# Mutating a minibinder against an acyl-CoA thioesterase

The target is an acyl-CoA thioesterase from Acidobacteriota.

Target sequence: MNFTEDATLFDEWHETTLRVRYSETDRMGVVYHANYLVWFEIGRTEFCRSRGFSYRDMEENSNAFLVVAESYCRYKASAQYDDELIVRTHVTELRRRSVRFGYEIVRAPDGQIIAEGETGHVVTDDQNRVRTLPETYRVLLSAKPLPAASPSPQHRESRAERVPDYKAPG

Starting binder sequence: SGYREAVKQIVIDRIAAILLVIQREKLTGKERELLLNLVREVEAYAAAHFSGEEQAEIARAVRERLKQ

Co-folded model of the target and the binder:
């Protein structure tokens, strides 16, 4: 099985909650636009943690780094000091030597979309040379959630005529 | 049911695919640990949703895949 550029990867979002801090706003009470990129970073690193690994583990143990090559942010509404925000993050593209993440930032109480965006990443080693994403992280990033609960089979009880056919592994 | 068999096949496919990576790739110790953790998550799911007989069927199917 190949865990490569399958478009079906792109349906699972991870949600990270944060609260806007005073230091993230300007004198006019509006979040300074660069902070959305910081929030994207929080989102993607937490996405990776939800998939079972940290950036630091990948960097230290596998000599693989996700270097930002592109950032895009569309500002749809303003955020204010003390707003509760949800950063939703998912993988939008997973190639041999690159990864793209997509983001949606919403205000928690009213569900208003605050910003949308994407970041594109090149996989490098510690000398900034392009390399292939190790298969380990491709597998972890591409793992889909397992289906919702299924019905359990019913037990069948047998008394005197019970046949132990189901007990016989070789 | 067809749904239950489809889910069983998903479990088989995922465990086998992860184990094939472990078997065929040059992994660090940490990478191996991460992939084994993922296998354990799928096994826990199977334990929660399938009978012991079905889990044995899954195990047999996975072993068969690893021989290919």
């Amino acid at each position: 099985m190949n865990f490569t550029e399958d478009a079906t990867l792109f349906d699972e979002w991870h949600e990270t909650t944060l609260r806007v801090r005073y230091s993230e706003t300007d004198r006019m009470g509006v979040v300074y636009h660069a902070n959305y990129l910081v929030w994207f970073e929080i989102g993607r690193t937490e996405f990776c943690r939800s998939r079972g690994f940290s950036y630091r583990d990948m960097e230290e143990n596998s000599n693989a780094f996700l270097v930002v090559a592109e950032s895009y942010c569309r500002y749809k509404a303003s955020a204010q000091y003390d707003d509760e925000l949800i950063v939703r993050t998912h993988v939008t593209e997973l190639r041999r030597r690159s990864v793209r993440f997509g983001y949606e930032i919403v205000r928690a109480p009213d569900g208003q979309i605050i910003a949308e965006g994407e970041t594109g990443h090149v996989v490098t080693d510690d000398q900034n040379r392009v390399r292939t994403l190790p298969e380990t992280y491709r597998v972890l990033l591409s793992a889909k959630p397992l289906p919702a609960a299924s019905p359990s089979p019913q037990h069948r009880e047998s008394r005197a005529e019970r046949v132990p056919d189901y007990k016989a592994p070789g | 049911s067809g749904y239950r068999e489809a889910v069983k096949q998903i479990v088989i496919d995922r465990i086998a695919a992860i184990l094939l990576v472990i078997q065929r790739e040059k992994l660090t110790g940490k990478e191996r640990e991460l992939l084994l953790n993922l296998v354990r998550e799928v096994e826990a799911y199977a334990a929660a949703h399938f009978s012991g007989e079905e889990q044995a069927e899954i195990a047999r199917a996975v072993r068969e895949r690893l021989k290919q």

Every structure here, and every gain, loss or lack of change, is estimated by computation rather than measured.

## The binder's first loop and helix 2

Step 1. Binder L27, in the loop before helix 2, only grazes target T136. What does the mutation L27Y do?

Result: Predicted affinity falls sharply. No binding arrangement is modelled reliably, so contacts cannot explain the loss. The starting sequence remains the working design, which takes on only mutations predicted to be helpful.

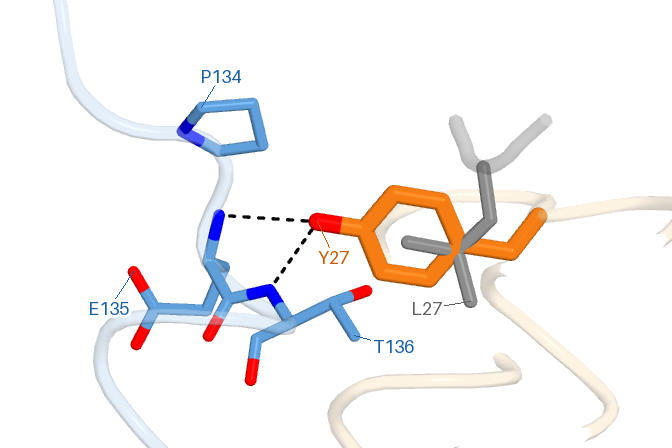
L27Y near target P134, E135 and T136, with the old side chain gray, the new one orange and target residues blue. Here and below, any dashes link polar atoms that lie close in one sampled model; a bond that most other predictions lack is treated as absent in the text.

Step 2. Binder E31, in helix 2, hydrogen-bonds to target S62 and rests against target T136 and Y137. How does E31T fare?

Result: It is predicted to be very harmful, and the binder's placement becomes uncertain. Threonine is shorter and uncharged, and probably cannot reproduce glutamate's hydrogen bond.

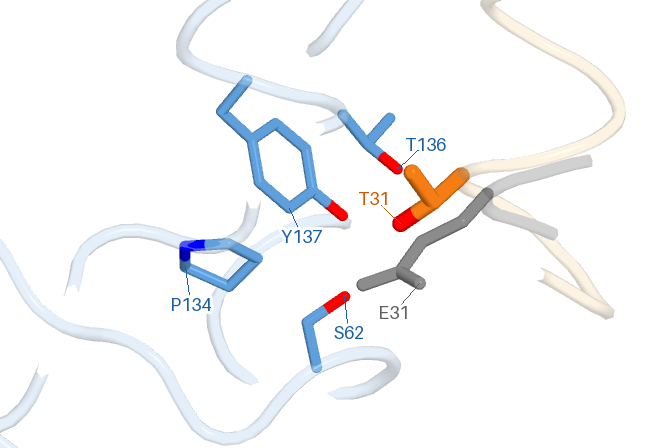
E31T laid onto the earlier design's pose, with target S62, T136 and Y137.

Step 3. Binder L34, a turn further along, lies against target T136, Y137 and L140. What follows from L34Y?

Result: Predicted affinity falls. The binder shifts, and the tyrosine meets target D57, N61 and Y137, leaving T136 and L140. The larger, more polar ring seems a poor fit for the leucine's hydrophobic site.

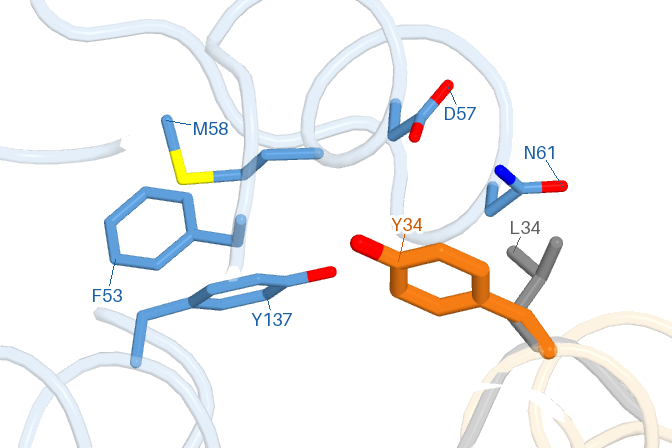
L34Y with target D57, N61 and Y137, the old binder laid onto the new pose.

## Helix 1 and the far end of helix 2

Step 4. Binder V7, in helix 1, sits against target P147. What happens with V7D?

Result: Predicted affinity falls steeply. The aspartate still touches target P147, but the binder moves, bringing its E25 near the like charge of target E135. That repulsion and the cost of placing a charge against a nonpolar proline ring may both contribute.

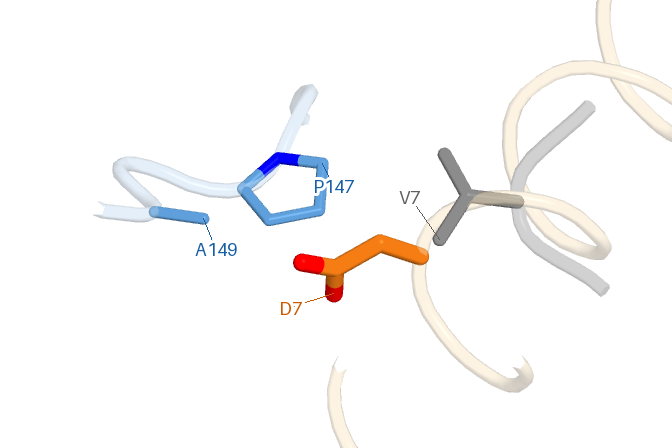
V7D beside target P147 and A149.

Step 5. Binder I18, also in helix 1, makes only glancing contact with target V139. What is the effect of I18A?

Result: The mutation is predicted to be helpful and joins the working design. Alanine also just brushes target V139, but the binder settles differently. Its I10 gains contact with target K144 and L146, and its Y3 with target P147. Binder Y3 loses a hydrogen bond to the backbone of target A148, and binder A17 and H49 leave target F3 and A149. Removing bulk may allow a better overall fit.

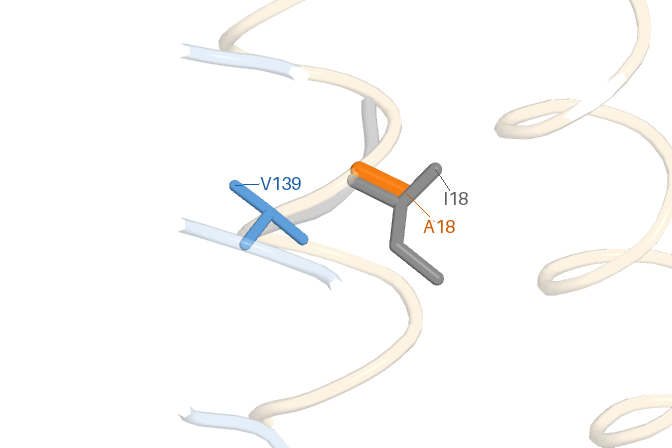
I18A beside target V139, the old binder laid onto the new pose.

Step 6. Binder A46, late in helix 2, has no lasting contact with the target. With I18A in place, does A46I matter?

Result: It is predicted to be harmless, but brings no gain and is not kept. Isoleucine finds no steady partner either, and binder V42 loses contact with target L146 at no apparent cost.

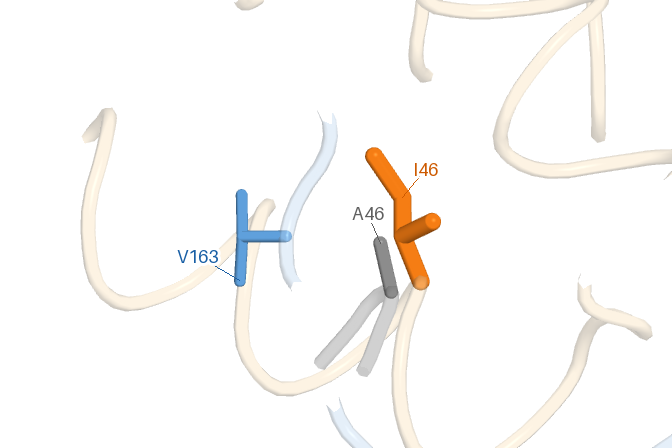
A46I with target V163.

Step 7. Binder I15, in helix 1, lightly brushes target Y166. How does I15L compare?

Result: Predicted affinity holds level. Leucine makes no consistent target contact, and binder Y3 slips off target P147. Similar hydrophobic side chains seem interchangeable at this peripheral position.

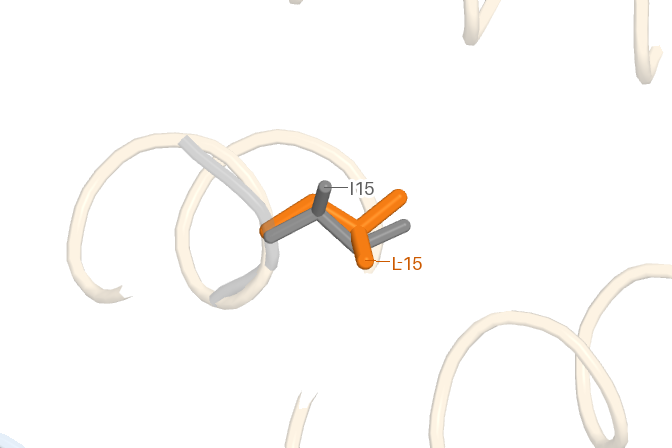
I15L, with the old binder laid onto the new pose.

Step 8. Binder I10, in helix 1, leans on target K144 and L146. What does I10R bring?

Result: Predicted affinity hardly moves. In a shifted pose, arginine keeps both contacts and hydrogen-bonds to the backbone of target P145. Its long stem may stand in for isoleucine, while the new bond perhaps only repays the cost of shedding water.

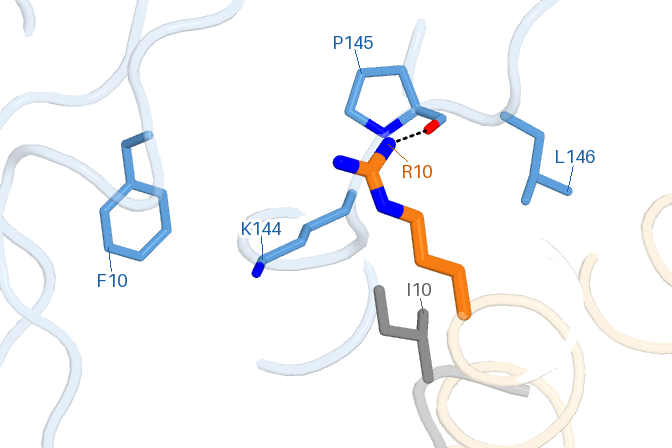
I10R among target F10, K144, P145 and L146.

## The start of helix 2

Step 9. Binder K30 lies along target D57 and N61. What happens when K30G removes the side chain?

Result: The mutation is predicted to be harmless. Glycine only skims target N61, while binder L34 trades target L140 for F53. The lysine's contacts apparently add little, as is common for polar pairings exposed to water.

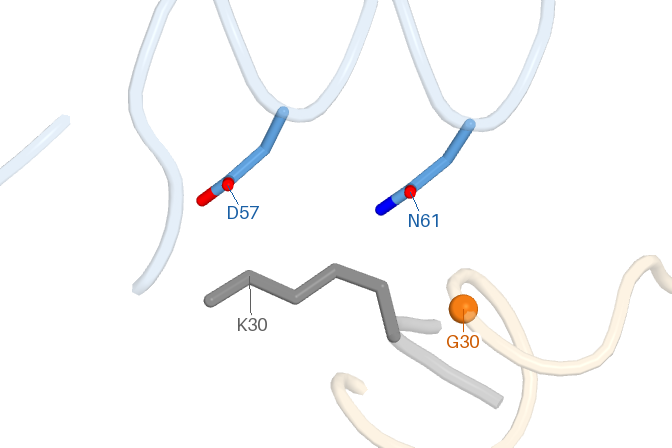
K30G beside target D57 and N61.

Step 10. Binder E31 still bonds to target S62 and touches target T136 and Y137. How does E31Q, similar in size but uncharged, fare?

Result: Predicted affinity falls a long way. The binder shifts, and glutamine gives up those contacts to hydrogen-bond with the backbone of target G52. Together with E31T, this suggests that length alone is insufficient and the carboxylate itself matters.

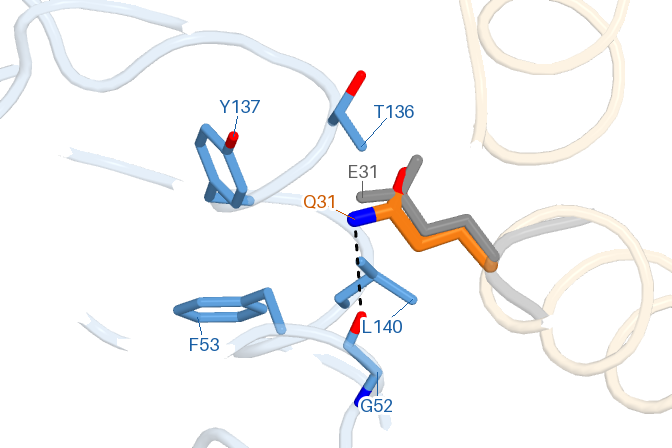
E31Q with target G52, T136 and Y137, the old binder laid onto the new pose.

## Helix 3 and the face of helix 1

Step 11. Binder V62, in helix 3, scarcely reaches target Y166. What does V62I change?

Result: Predicted affinity stays about the same. The pose shifts, but isoleucine has no steady target contact, so its extra carbon probably has little to act on.

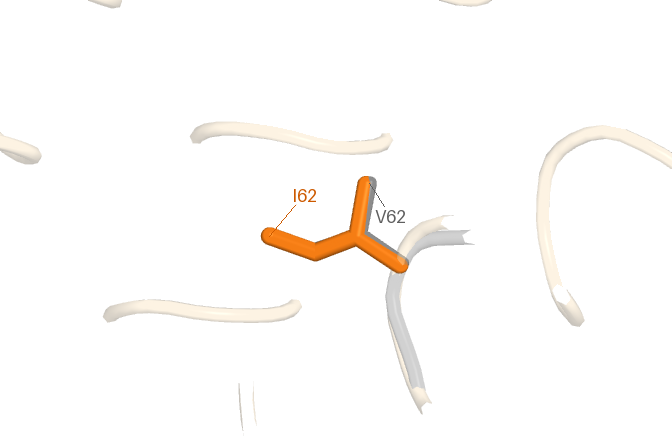
V62I, with the old binder laid onto the new pose.

Step 12. Binder V21, in helix 1, rests on target E135. What follows from V21N?

Result: It is predicted to be strongly harmful. The binder moves, and asparagine only grazes target E135 and V139. Valine probably covers the nonpolar stem of the glutamate, a job that suits a polar amide poorly. Asparagine may also weaken the helix.

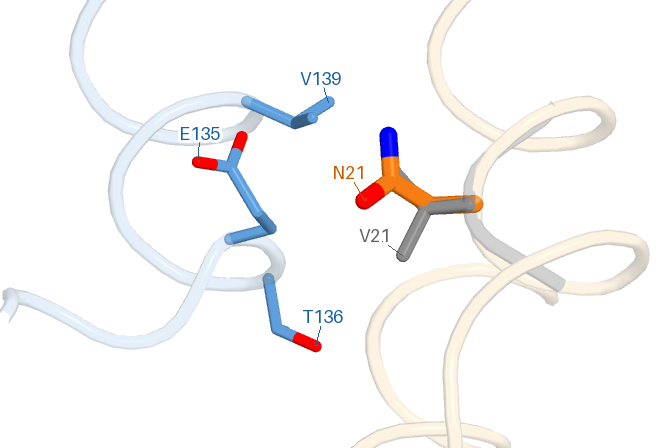
V21N with target E135, T136 and V139, the old binder laid onto the new pose.

Step 13. Binder R14, in helix 1, touches target A143 and hydrogen-bonds to the backbone of target K144. What is the effect of R14L?

Result: Predicted affinity falls heavily. No dependable model of the complex emerges, but leucine's side chain cannot donate a hydrogen bond, which is a plausible cause.

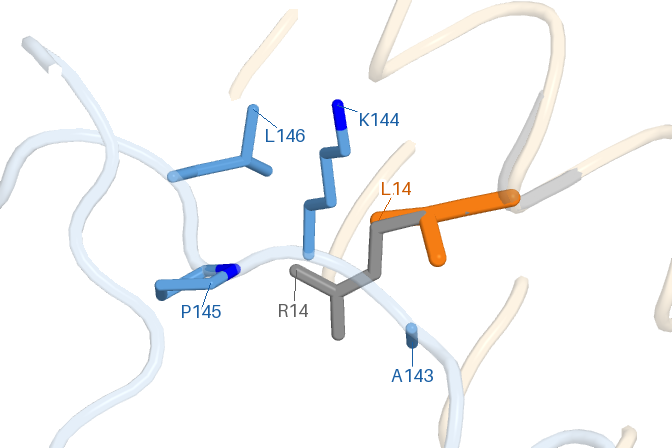
R14L laid onto the earlier design's pose, with target A143 through L146.

Step 14. How does R14I fare, putting isoleucine in place of the same arginine beside target A143 and K144?

Result: This too is predicted to be very harmful, and the binder's position is again unresolved. Two differently shaped hydrophobic residues give the same outcome, suggesting that the site needs arginine's reach, hydrogen bonding or charge.

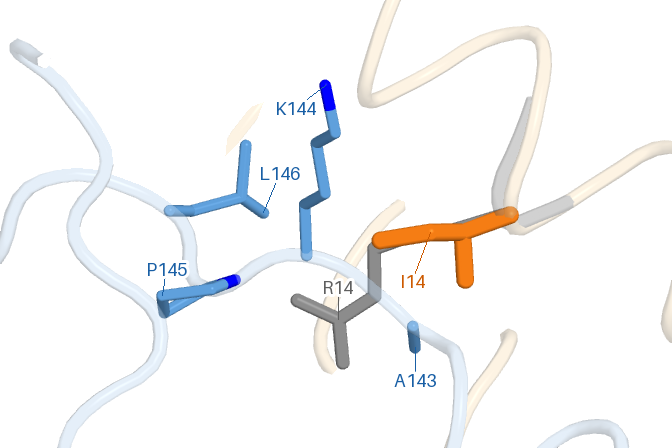
R14I laid onto the earlier design's pose, with target A143 through L146.

## Around the target's E135 and C-terminal stretch

Step 15. Binder Q55, in helix 3, has no regular partner on the target. What does Q55W do?

Result: Predicted affinity is essentially unchanged. Tryptophan does reach target Y166, but that residue lies near the chain's end, where flexibility may make a contact worth little.

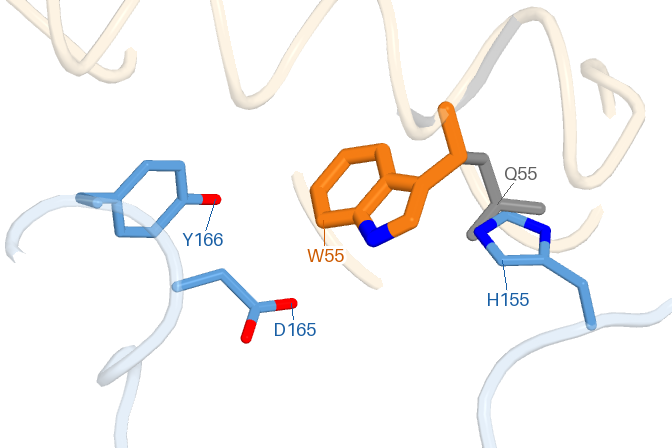
Q55W with target H155, D165 and Y166, the old binder laid onto the new pose.

Step 16. Binder E25, in the first loop, lies against target E135. What happens with E25Q?

Result: The mutation is predicted to be harmless. Glutamine only brushes target E135, while binder R63 gains a hydrogen bond to the backbone of target D165. Any relief from removing a like charge may be offset by the looser contact.

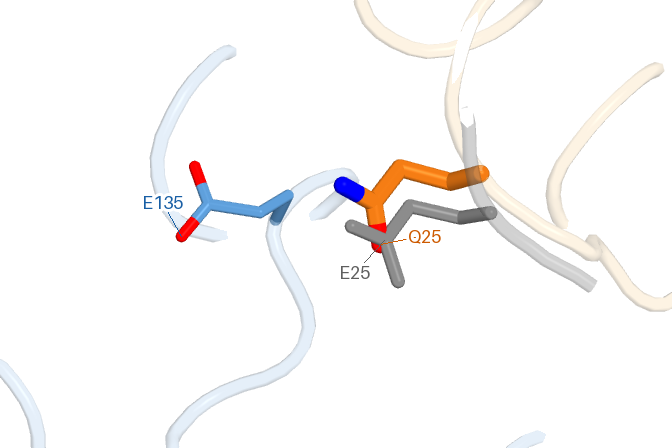
E25Q beside target E135.

Step 17. Binder Y3, at the start of helix 1, touches target L9 and P147. How does Y3W compare?

Result: Predicted affinity remains level. The binder shifts, and tryptophan keeps target P147 but loses L9. Either aromatic ring seems adequate against the proline.

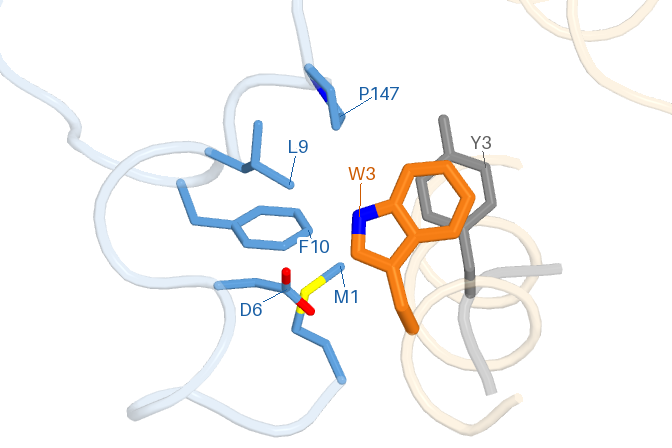
Y3W near target L9, F10 and P147.

Step 18. Binder A47, in helix 2, makes no sustained target contact. Does A47K make a difference?

Result: It is predicted to be harmless. Although the pose shifts, lysine also finds no steady partner and probably stays in water.

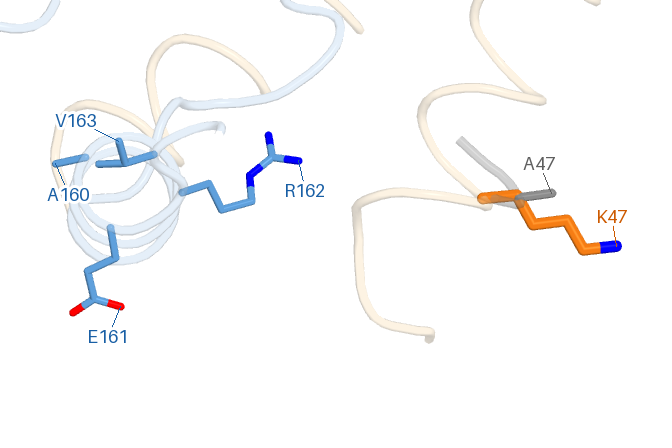
A47K with target A160, E161, R162 and V163.

Step 19. Binder V42, in helix 2, sits against target L146. What is the effect of V42S?

Result: Predicted affinity rises, and the working design takes on the mutation. Serine only skims target L146. The binder shifts so that its L38 gains target A143, while its I10 leaves target L146 and its R14 leaves target A143. A smaller side chain may let helix 2 seat better, though the contacts alone do not explain the gain.

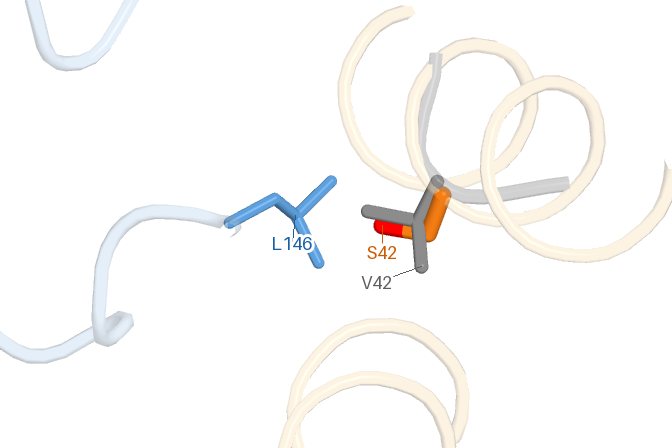
V42S beside target L146, the old binder laid onto the new pose.

## The whole interface

The best design carries I18A and V42S, and its predicted affinity is far above that of the start.

Final binder sequence: SGYREAVKQIVIDRIAAALLVIQREKLTGKERELLLNLVRESEAYAAAHFSGEEQAEIARAVRERLKQ

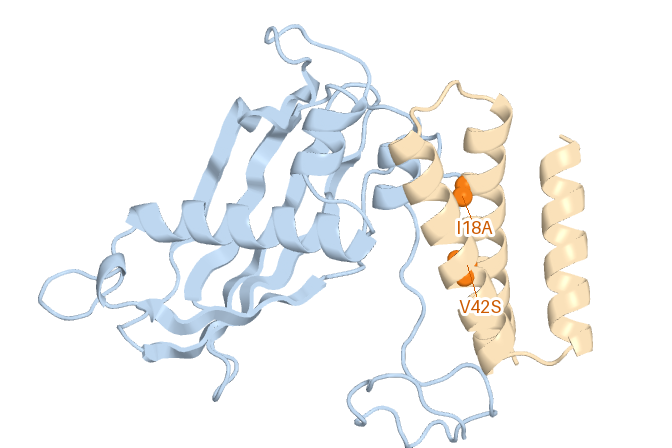
The final complex, with the target pale blue, the binder pale orange and the side chains changed by I18A and V42S as orange spheres.

The predictions favor two polar anchors on the binder: R14, bonding to the backbone of target K144, and E31, bonding to target S62. They also favor nonpolar side chains at binder V7 against target P147, V21 against target E135, and L34 against target Y137 and L140. Binder L35, L38 and Y45 extend this surface in the model, though none is varied here.

Small side chains are favored at binder positions 18 and 42, while the mutations tried on the periphery and in helix 3 change little. The predictions argue against hydrophobic replacements for binder R14, uncharged replacements for E31, a negative charge at V7, a polar amide at V21, and the bulk of tyrosine at L27 or L34.